# Tuning a minibinder against a MAP kinase kinase kinase 5-like protein

The target is mitogen-activated protein kinase kinase kinase 5-like.

Target sequence: MKIETNRLLEELVQKEKELQALLCQAIEEKDQEIKHLKLKSQPIDIPGLPACHLNSPGANTEDSELTEWLRENGADEDTISRFLAEDYSLADVLYYVTRDDLKCLRLRGGMLCTLWKAITDFRDKQT

Starting binder: SDEYTANKIIEAAEVAIKFSNHLMSNIPDKNSPDYQELKSIRSDAKKVLAKAKKLKAMAPNIPAEEVLANLRKMLKVMRRMKYVARKLQ

A model of the two together, with the target as the first chain:
């Protein structure tokens, strides 16, 4: 029972690491493409913050909750757009995201540490 | 490649379904929140598995953004599974 549970958990963790590496690579490739497009364009278009103008409040309750939480913890608009582009909900961030997941978003260094501390502080209070 | 990624999603989904079945078999109260969460996780893993097989069947014209979206969903499933598994230990 316990041995089989541990074996299956180890297998799950290994598969998750493989998928995380594939996602991280895909995000990195998109970041390099964005940098390349900016070098070609003299006027810099602001890459998509969420393209929504927030003209329809209430329809995106999960996105609104995450956005508010991120702003409360010092996130800039680029950081918020990176979370939304990866379809994170506030519940995903507070309960499920790992530090490695945050690294894949390529946040500026202070933002990673700040947000991870906020997440771990929240999780510690849940016990 | 997109086909490689779809294959890896299939492998991960199959592992997650097997593990959810294992954990559910060890919970006698099928009304418990943990059993119901595992059932939900298993359902989501099966949806991701079905989508990954459908995307793989579209080779060589696999839509990359759909593969990536499915990859994100599978990672969410796996993180939920890990959380529940560790809570049950």
């Amino acid at each position: 029972m316990k041995i089989e549970t541990n074996r299956l958990l180890e297998e799950l963790v290994q598969k998750e690491k493989e998928l995380q590496a594939l996602l991280c690579q895909a995000i990195e490739e998109k970041d390099q493409e964005i940098k390349h497009l900016k070098l070609k364009s003299q006027p810099i278009d602001i890459p998509g913050l969420p393209a929504c103008h927030l003209n329809s409040p209430g329809a995106n309750t999960e996105d609104s909750e995450l956005t508010e939480w991120l702003r409360e913890n010092g996130a800039d608009e680029d950081t918020i757009s990176r979370f939304l582009a990866e379809d994170y909900s506030l519940a995903d961030v507070l309960y499920y995201v790992t530090r490695d997941d945050l690294k894949c978003l390529r946040l500026r260094g202070g933002m990673l540490c700040t947000l991870w501390k906020a997440i771990t502080d929240f999780r510690d209070k849940q016990t | 490649s997109d086909e490689y990624t779809a294959n890896k999603i299939i492998e991960a989904a199959e592992v997650a379904i097997k593990f959810s079945n294992h954990l559910m078999s060890n919970i006698p109260d099928k009304n418990s929140p943990d059993y119901q969460e595992l059932k939900s996780i298993r359902s989501d893993a099966k949806k991701v598995l079905a989508k990954a097989k459908k995307l793989k069947a579209m080779a060589p014209n696999i839509p990359a953004e759909e593969v990536l979206a499915n990859l994100r969903k599978m990672l969410k499933v796996m993180r939920r599974m890990k959380y529940v598994a560790r809570k049950l230990q």

Every structure and change in binding described here is a computer prediction, not a measurement.

## 1. K18E+V48A

The calculation favors K18E+V48A, which becomes the parent sequence for the next design. Binder K18 sits near the target's positive R7, and glutamate turns that pairing into a salt bridge while still touching L8. However, it also lies near the target's negative E4 and E11, so the net benefit is unclear. Binder position 48 makes no steady target contact, and neither swap can be credited alone.

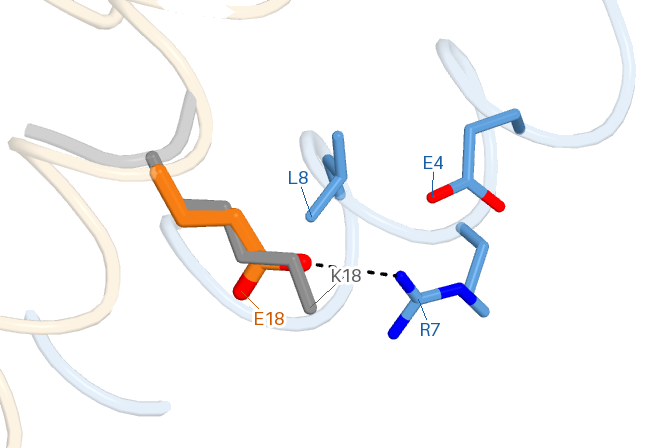
K18E beside target E4, R7 and L8, with the old side chain gray, the new one orange and target residues blue. The close-ups each come from a single predicted structure, whose polar contacts are dashed; some don't hold up in repeat predictions, and the text doesn't count them.

## 2. E65Q+M78F+R80W+Y83Q

E65Q+M78F+R80W+Y83Q is strongly disfavored. Neutral Q65 loses the salt bridge to target K30, and W80 leaves target Y96, while binder F78 and Q83 keep their predecessors' partners. The lost contacts may contribute, but their effects cannot be separated.

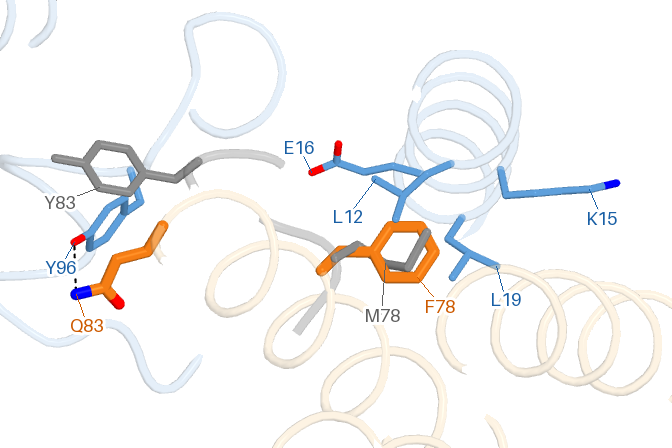
M78F and Y83Q with target L12, K15, E16, L19 and Y96.

## 3. E11R+M78F

The calculation disfavors E11R+M78F. Reversing the charge at binder position 11 removes its salt bridge to target K15, a plausible cost. The larger F78 adds target L19 to its contacts with L12, K15 and E16, though more contact need not mean a better fit.

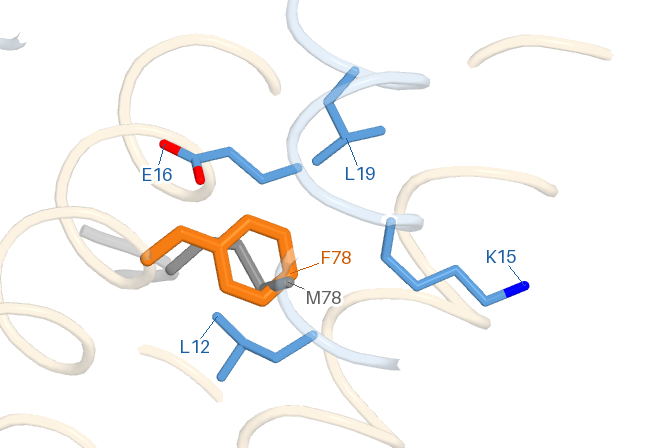
M78F among target L12, K15, E16 and L19.

## 4. E65Y+L68A

E65Y+L68A makes little difference, so the parent sequence stays. Binder position 65 trades its salt bridge with target K30 for contact with P47, and the short A68 no longer reaches target A26 or K30. Either this edge is forgiving or the new contact offsets the losses.

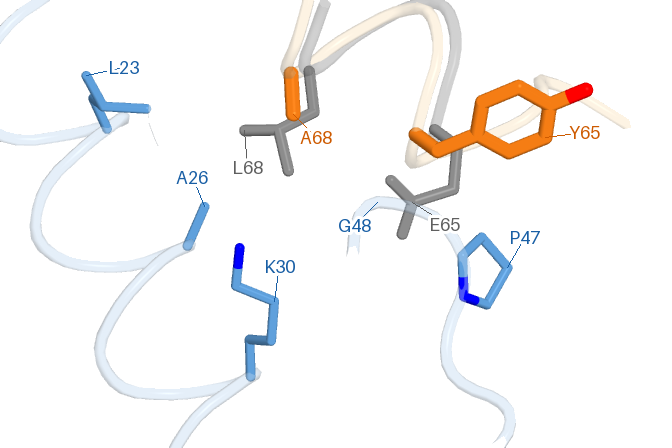
E65Y and L68A near target L23, A26, K30 and P47.

## 5. E11V+H22F

E11V+H22F is heavily disfavored. In the parent sequence, E11 pairs with target K15, while H22 rests against target E4, T5 and L8 and hydrogen-bonds to T5. Neither nonpolar replacement can make those polar bonds, but the model cannot place this design reliably, so its contacts are unknown.

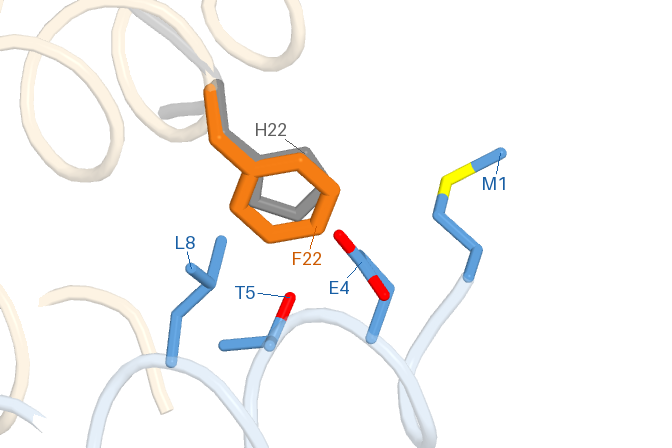
H22F laid onto the parent's pose, near target M1, E4, T5 and L8.

## 6. M74S

The calculation is indifferent to M74S, and it is not kept. Binder M74 lies against target L19, which the small, polar serine only grazes. That hydrophobic contact appears dispensable.

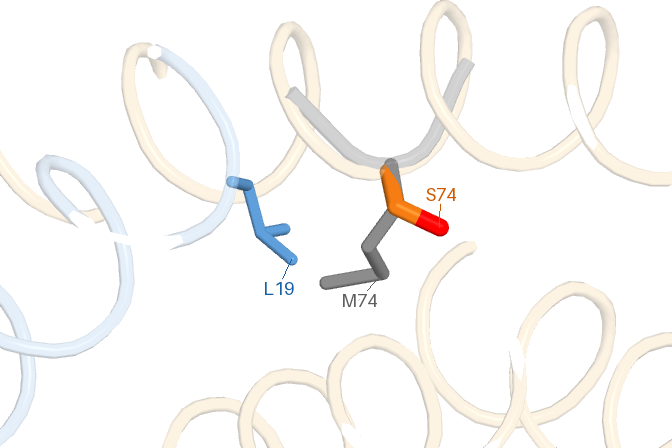
M74S beside target L19.

## 7. M78Q

M78Q comes out about level and is set aside. The binder's methionine touches target L12, K15 and E16, whereas glutamine, similar in length but polar, retains only E16. Binder L75 gains contact with target L23, which may help compensate.

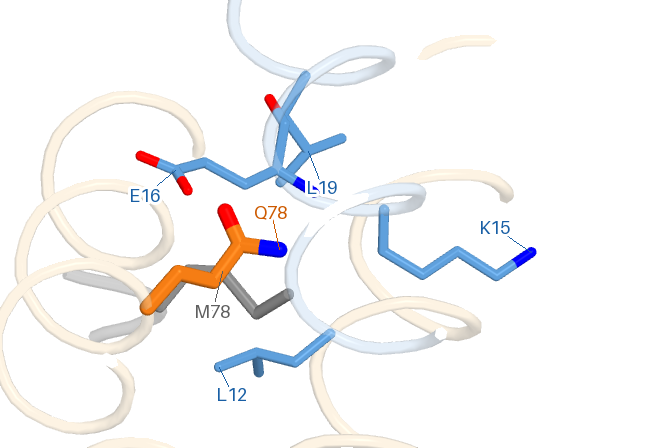
M78Q with target L12, K15, E16 and L19.

## 8. I9F+F19M+R80G+A85L

The calculation strongly disfavors I9F+F19M+R80G+A85L. Binder F19 spans target T5, L8, L9 and L12, but methionine reaches only L8 and L9. G80 nearly loses target Y96, and glycine may also loosen the binder's helix. Closer contacts from binder F9 to target L19 and binder L85 to target L9 do not rescue the design.

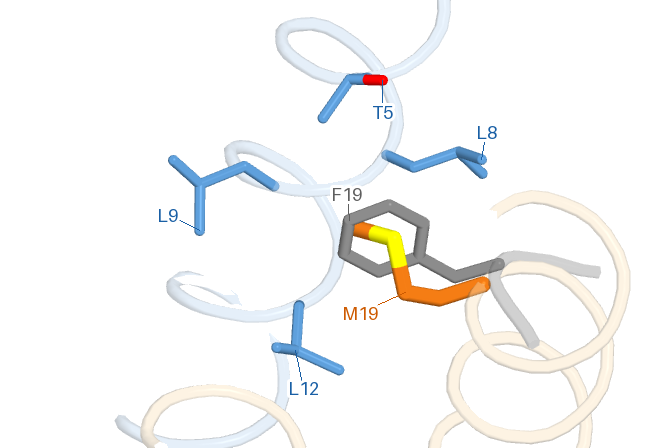
F19M against target T5, L8, L9 and L12.

## 9. E18F

E18F leaves the prediction essentially unchanged and is not adopted. Phenylalanine still touches target L8, shedding both the salt bridge to R7 and the like-charge pairings with E4 and E11. Those attractions and repulsions may roughly cancel.

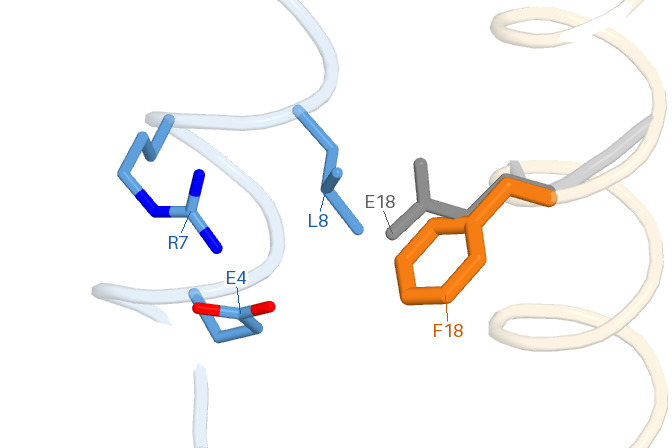
E18F near target E4, R7 and L8.

## 10. L71A

L71A is favored and joins the parent sequence. Binder L71 touches target L19, L22 and L23, while alanine reaches only L23. Nearby, binder R72 gains a salt bridge to target D87, and binder L75 meets target E16. Removing the branched side chain may let the helix settle more comfortably against the target.

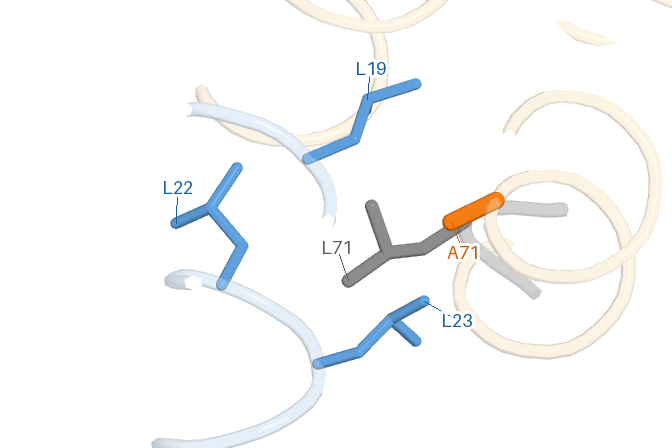
L71A facing target L19, L22 and L23.

## 11. E18K

Restoring lysine with E18K is neither favored nor disfavored, so E18 stays. The binder exchanges a salt bridge with target R7 for one with target E11 and keeps touching L8. This mixed-charge patch seems to accept either sign, which weakens charge as an explanation for design 1.

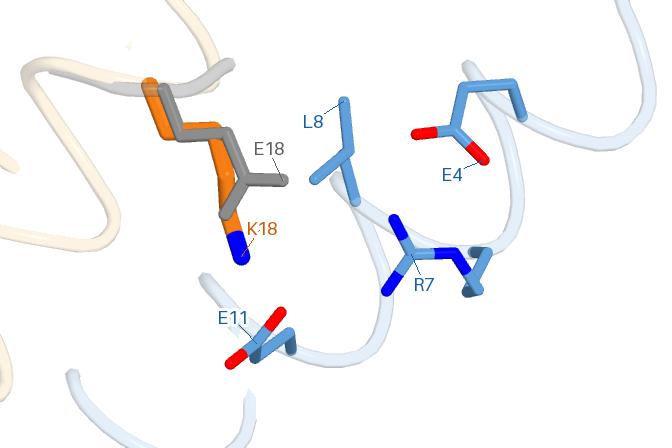
E18K among target E4, R7, L8 and E11.

## 12. I9K+V15A+A71G+M78A

I9K+V15A+A71G+M78A is disfavored by the calculation. Binder A15 loses target L12 and K15, G71 loses target L23, and A78 only skims target L12 and E16. Although binder K9 reaches target L19, trimming so much of the central interface probably leaves it poorly filled.

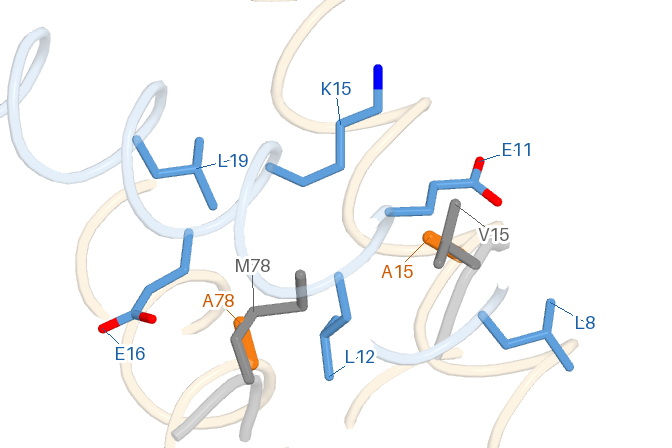
V15A and M78A with target E11, L12, K15 and E16.

## 13. E18T+N26L+M78R+R79Y

The calculation sharply disfavors E18T+N26L+M78R+R79Y. No dependable bound arrangement emerges, so only the old contacts offer clues. Tyrosine cannot reproduce binder R79's salt bridges to target E16 and D101, and R78 puts a charge where methionine meets target L12. The other swaps may matter too.

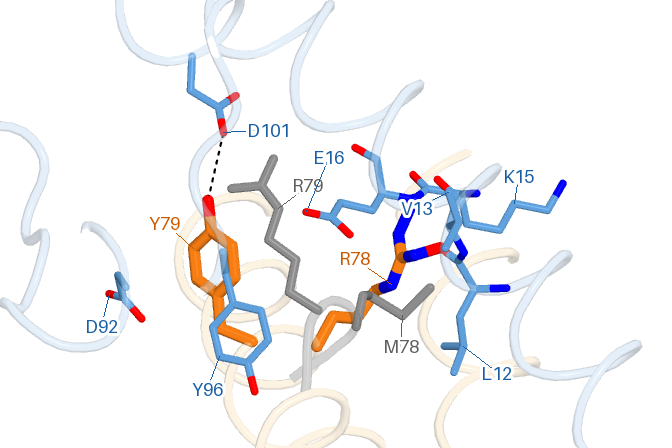
M78R and R79Y with target L12, K15, E16, Y96 and D101.

## 14. E18K+K54R+V77P+K82R

E18K+K54R+V77P+K82R is favored, and all four swaps enter the parent sequence. Binder R82 keeps lysine's salt bridge to target E16 and adds a hydrogen bond to the backbone of Y96. Arginine's broad, branched tip suits such bridging and may explain the gain, though the swap is not tested alone.

Binder K18 still touches target L8, while positions 54 and 77 have no lasting target contact. Proline usually disturbs a helix, and the contacts do not reveal whether P77 helps.

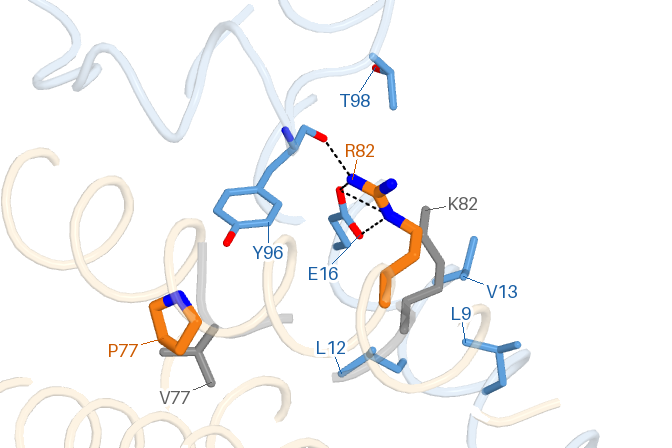
K82R and V77P with target V13, E16, Y96 and T98.

## 15. L68V+Y83F

L68V+Y83F is strongly disfavored. Binder V68 keeps target A26 but loses L23, which also slips away from binder A71. F83 still meets target Y96, now without a hydroxyl. These modest changes do not explain so large a drop, especially since design 4 tolerates alanine at position 68.

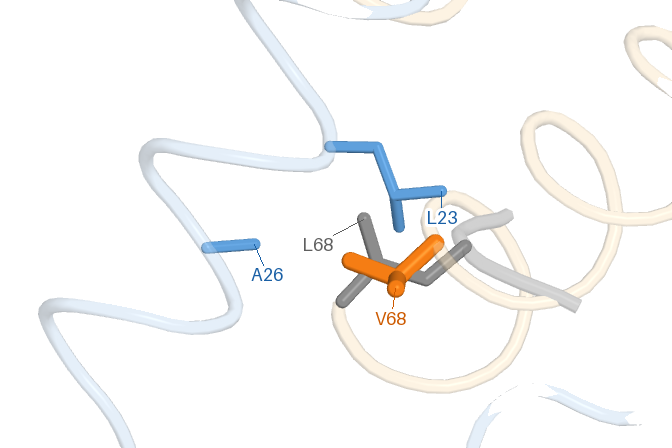
L68V beside target L23 and A26.

## 16. R80K

With R80K the prediction holds steady, and the parent sequence keeps arginine. Both side chains lie against target Y96, suggesting that either long, positive residue suits this aromatic neighbor.

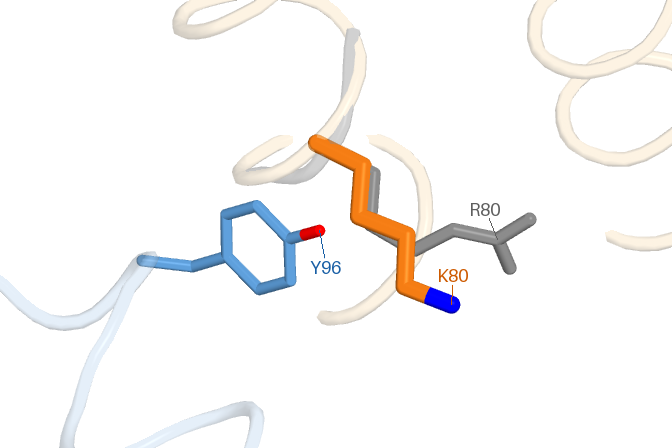
R80K next to target Y96.

## 17. F19L+A71K

F19L+A71K roughly ties with the parent sequence and is not carried forward. Binder L19 loses target T5 but still covers L8, L9 and L12, perhaps the essential part of the patch. Binder K71 touches target L22 and L23 and hydrogen-bonds to the L22 backbone, so position 71 apparently need not be small.

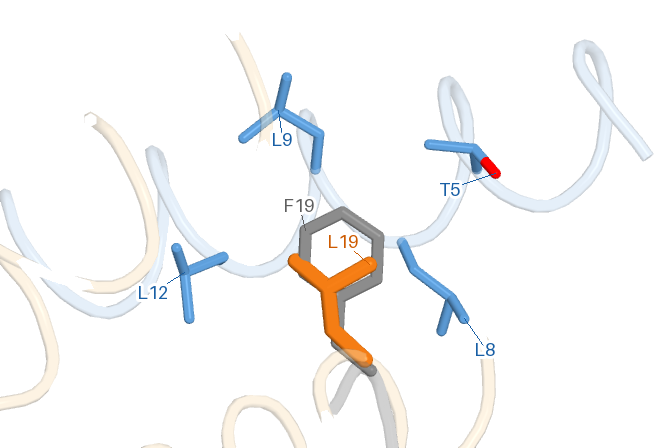
F19L against target T5, L8, L9 and L12.

## 18. K18F+K76N+R79L+R86M

The calculation disfavors K18F+K76N+R79L+R86M by a wide margin. Binder N76 loses the salt bridge to target D92 and the hydrogen bond to the D87 backbone. Binder L79 touches target E16 but gives up Q20, Y96, V97 and the D101 salt bridge. Binder R72 also loses its bridge to target E86. Contacts at binder positions 18 and 86 change little, so disengaging from this acidic surface is the likeliest cause.

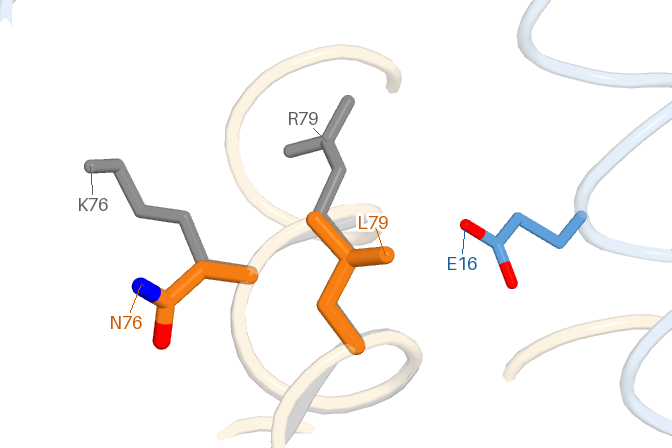
R79L and K76N with target E16, the old binder laid onto the new pose.

## What this target wants

The best is design 14, which the calculation strongly favors over the start and models with a confident interface. It carries V48A+K54R+L71A+V77P+K82R, with position 18 back to lysine.

Final binder: SDEYTANKIIEAAEVAIKFSNHLMSNIPDKNSPDYQELKSIRSDAKKALAKAKRLKAMAPNIPAEEVLANARKMLKPMRRMRYVARKLQ

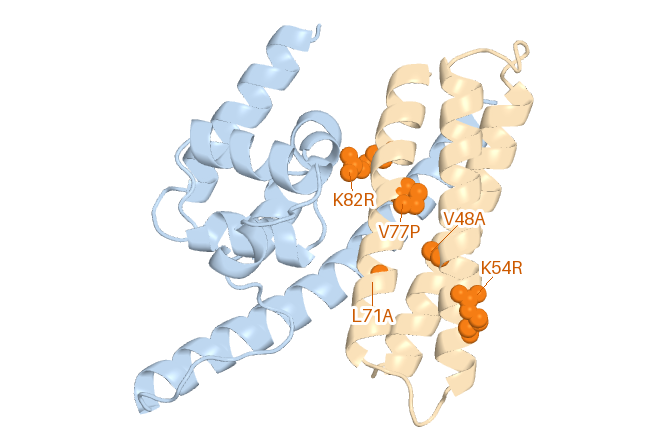
The final complex, with the target pale blue, the binder pale orange and side chains that differ from the start as orange spheres.

The predictions favor nonpolar coverage of the target's leucine-rich helix, supplied by binder V15, F19, L75 and M78. Alanine is preferred to leucine at binder position 71, the only gain traced to a single swap. Position 18 accepts varied chemistry, and positions 74 and 78 each tolerate a polar replacement.

They also favor long, positive side chains at binder positions 72, 76, 79 and 82, facing target E86, D92, D101 and E16 respectively, with arginine or lysine at 80 against target Y96. Every favored design keeps binder E11 paired with target K15 and binder H22 bonded to target T5.

The changes to avoid, judging from combined swaps, are stripping out those polar partners, shrinking several central side chains at once, and pairing L68V with Y83F.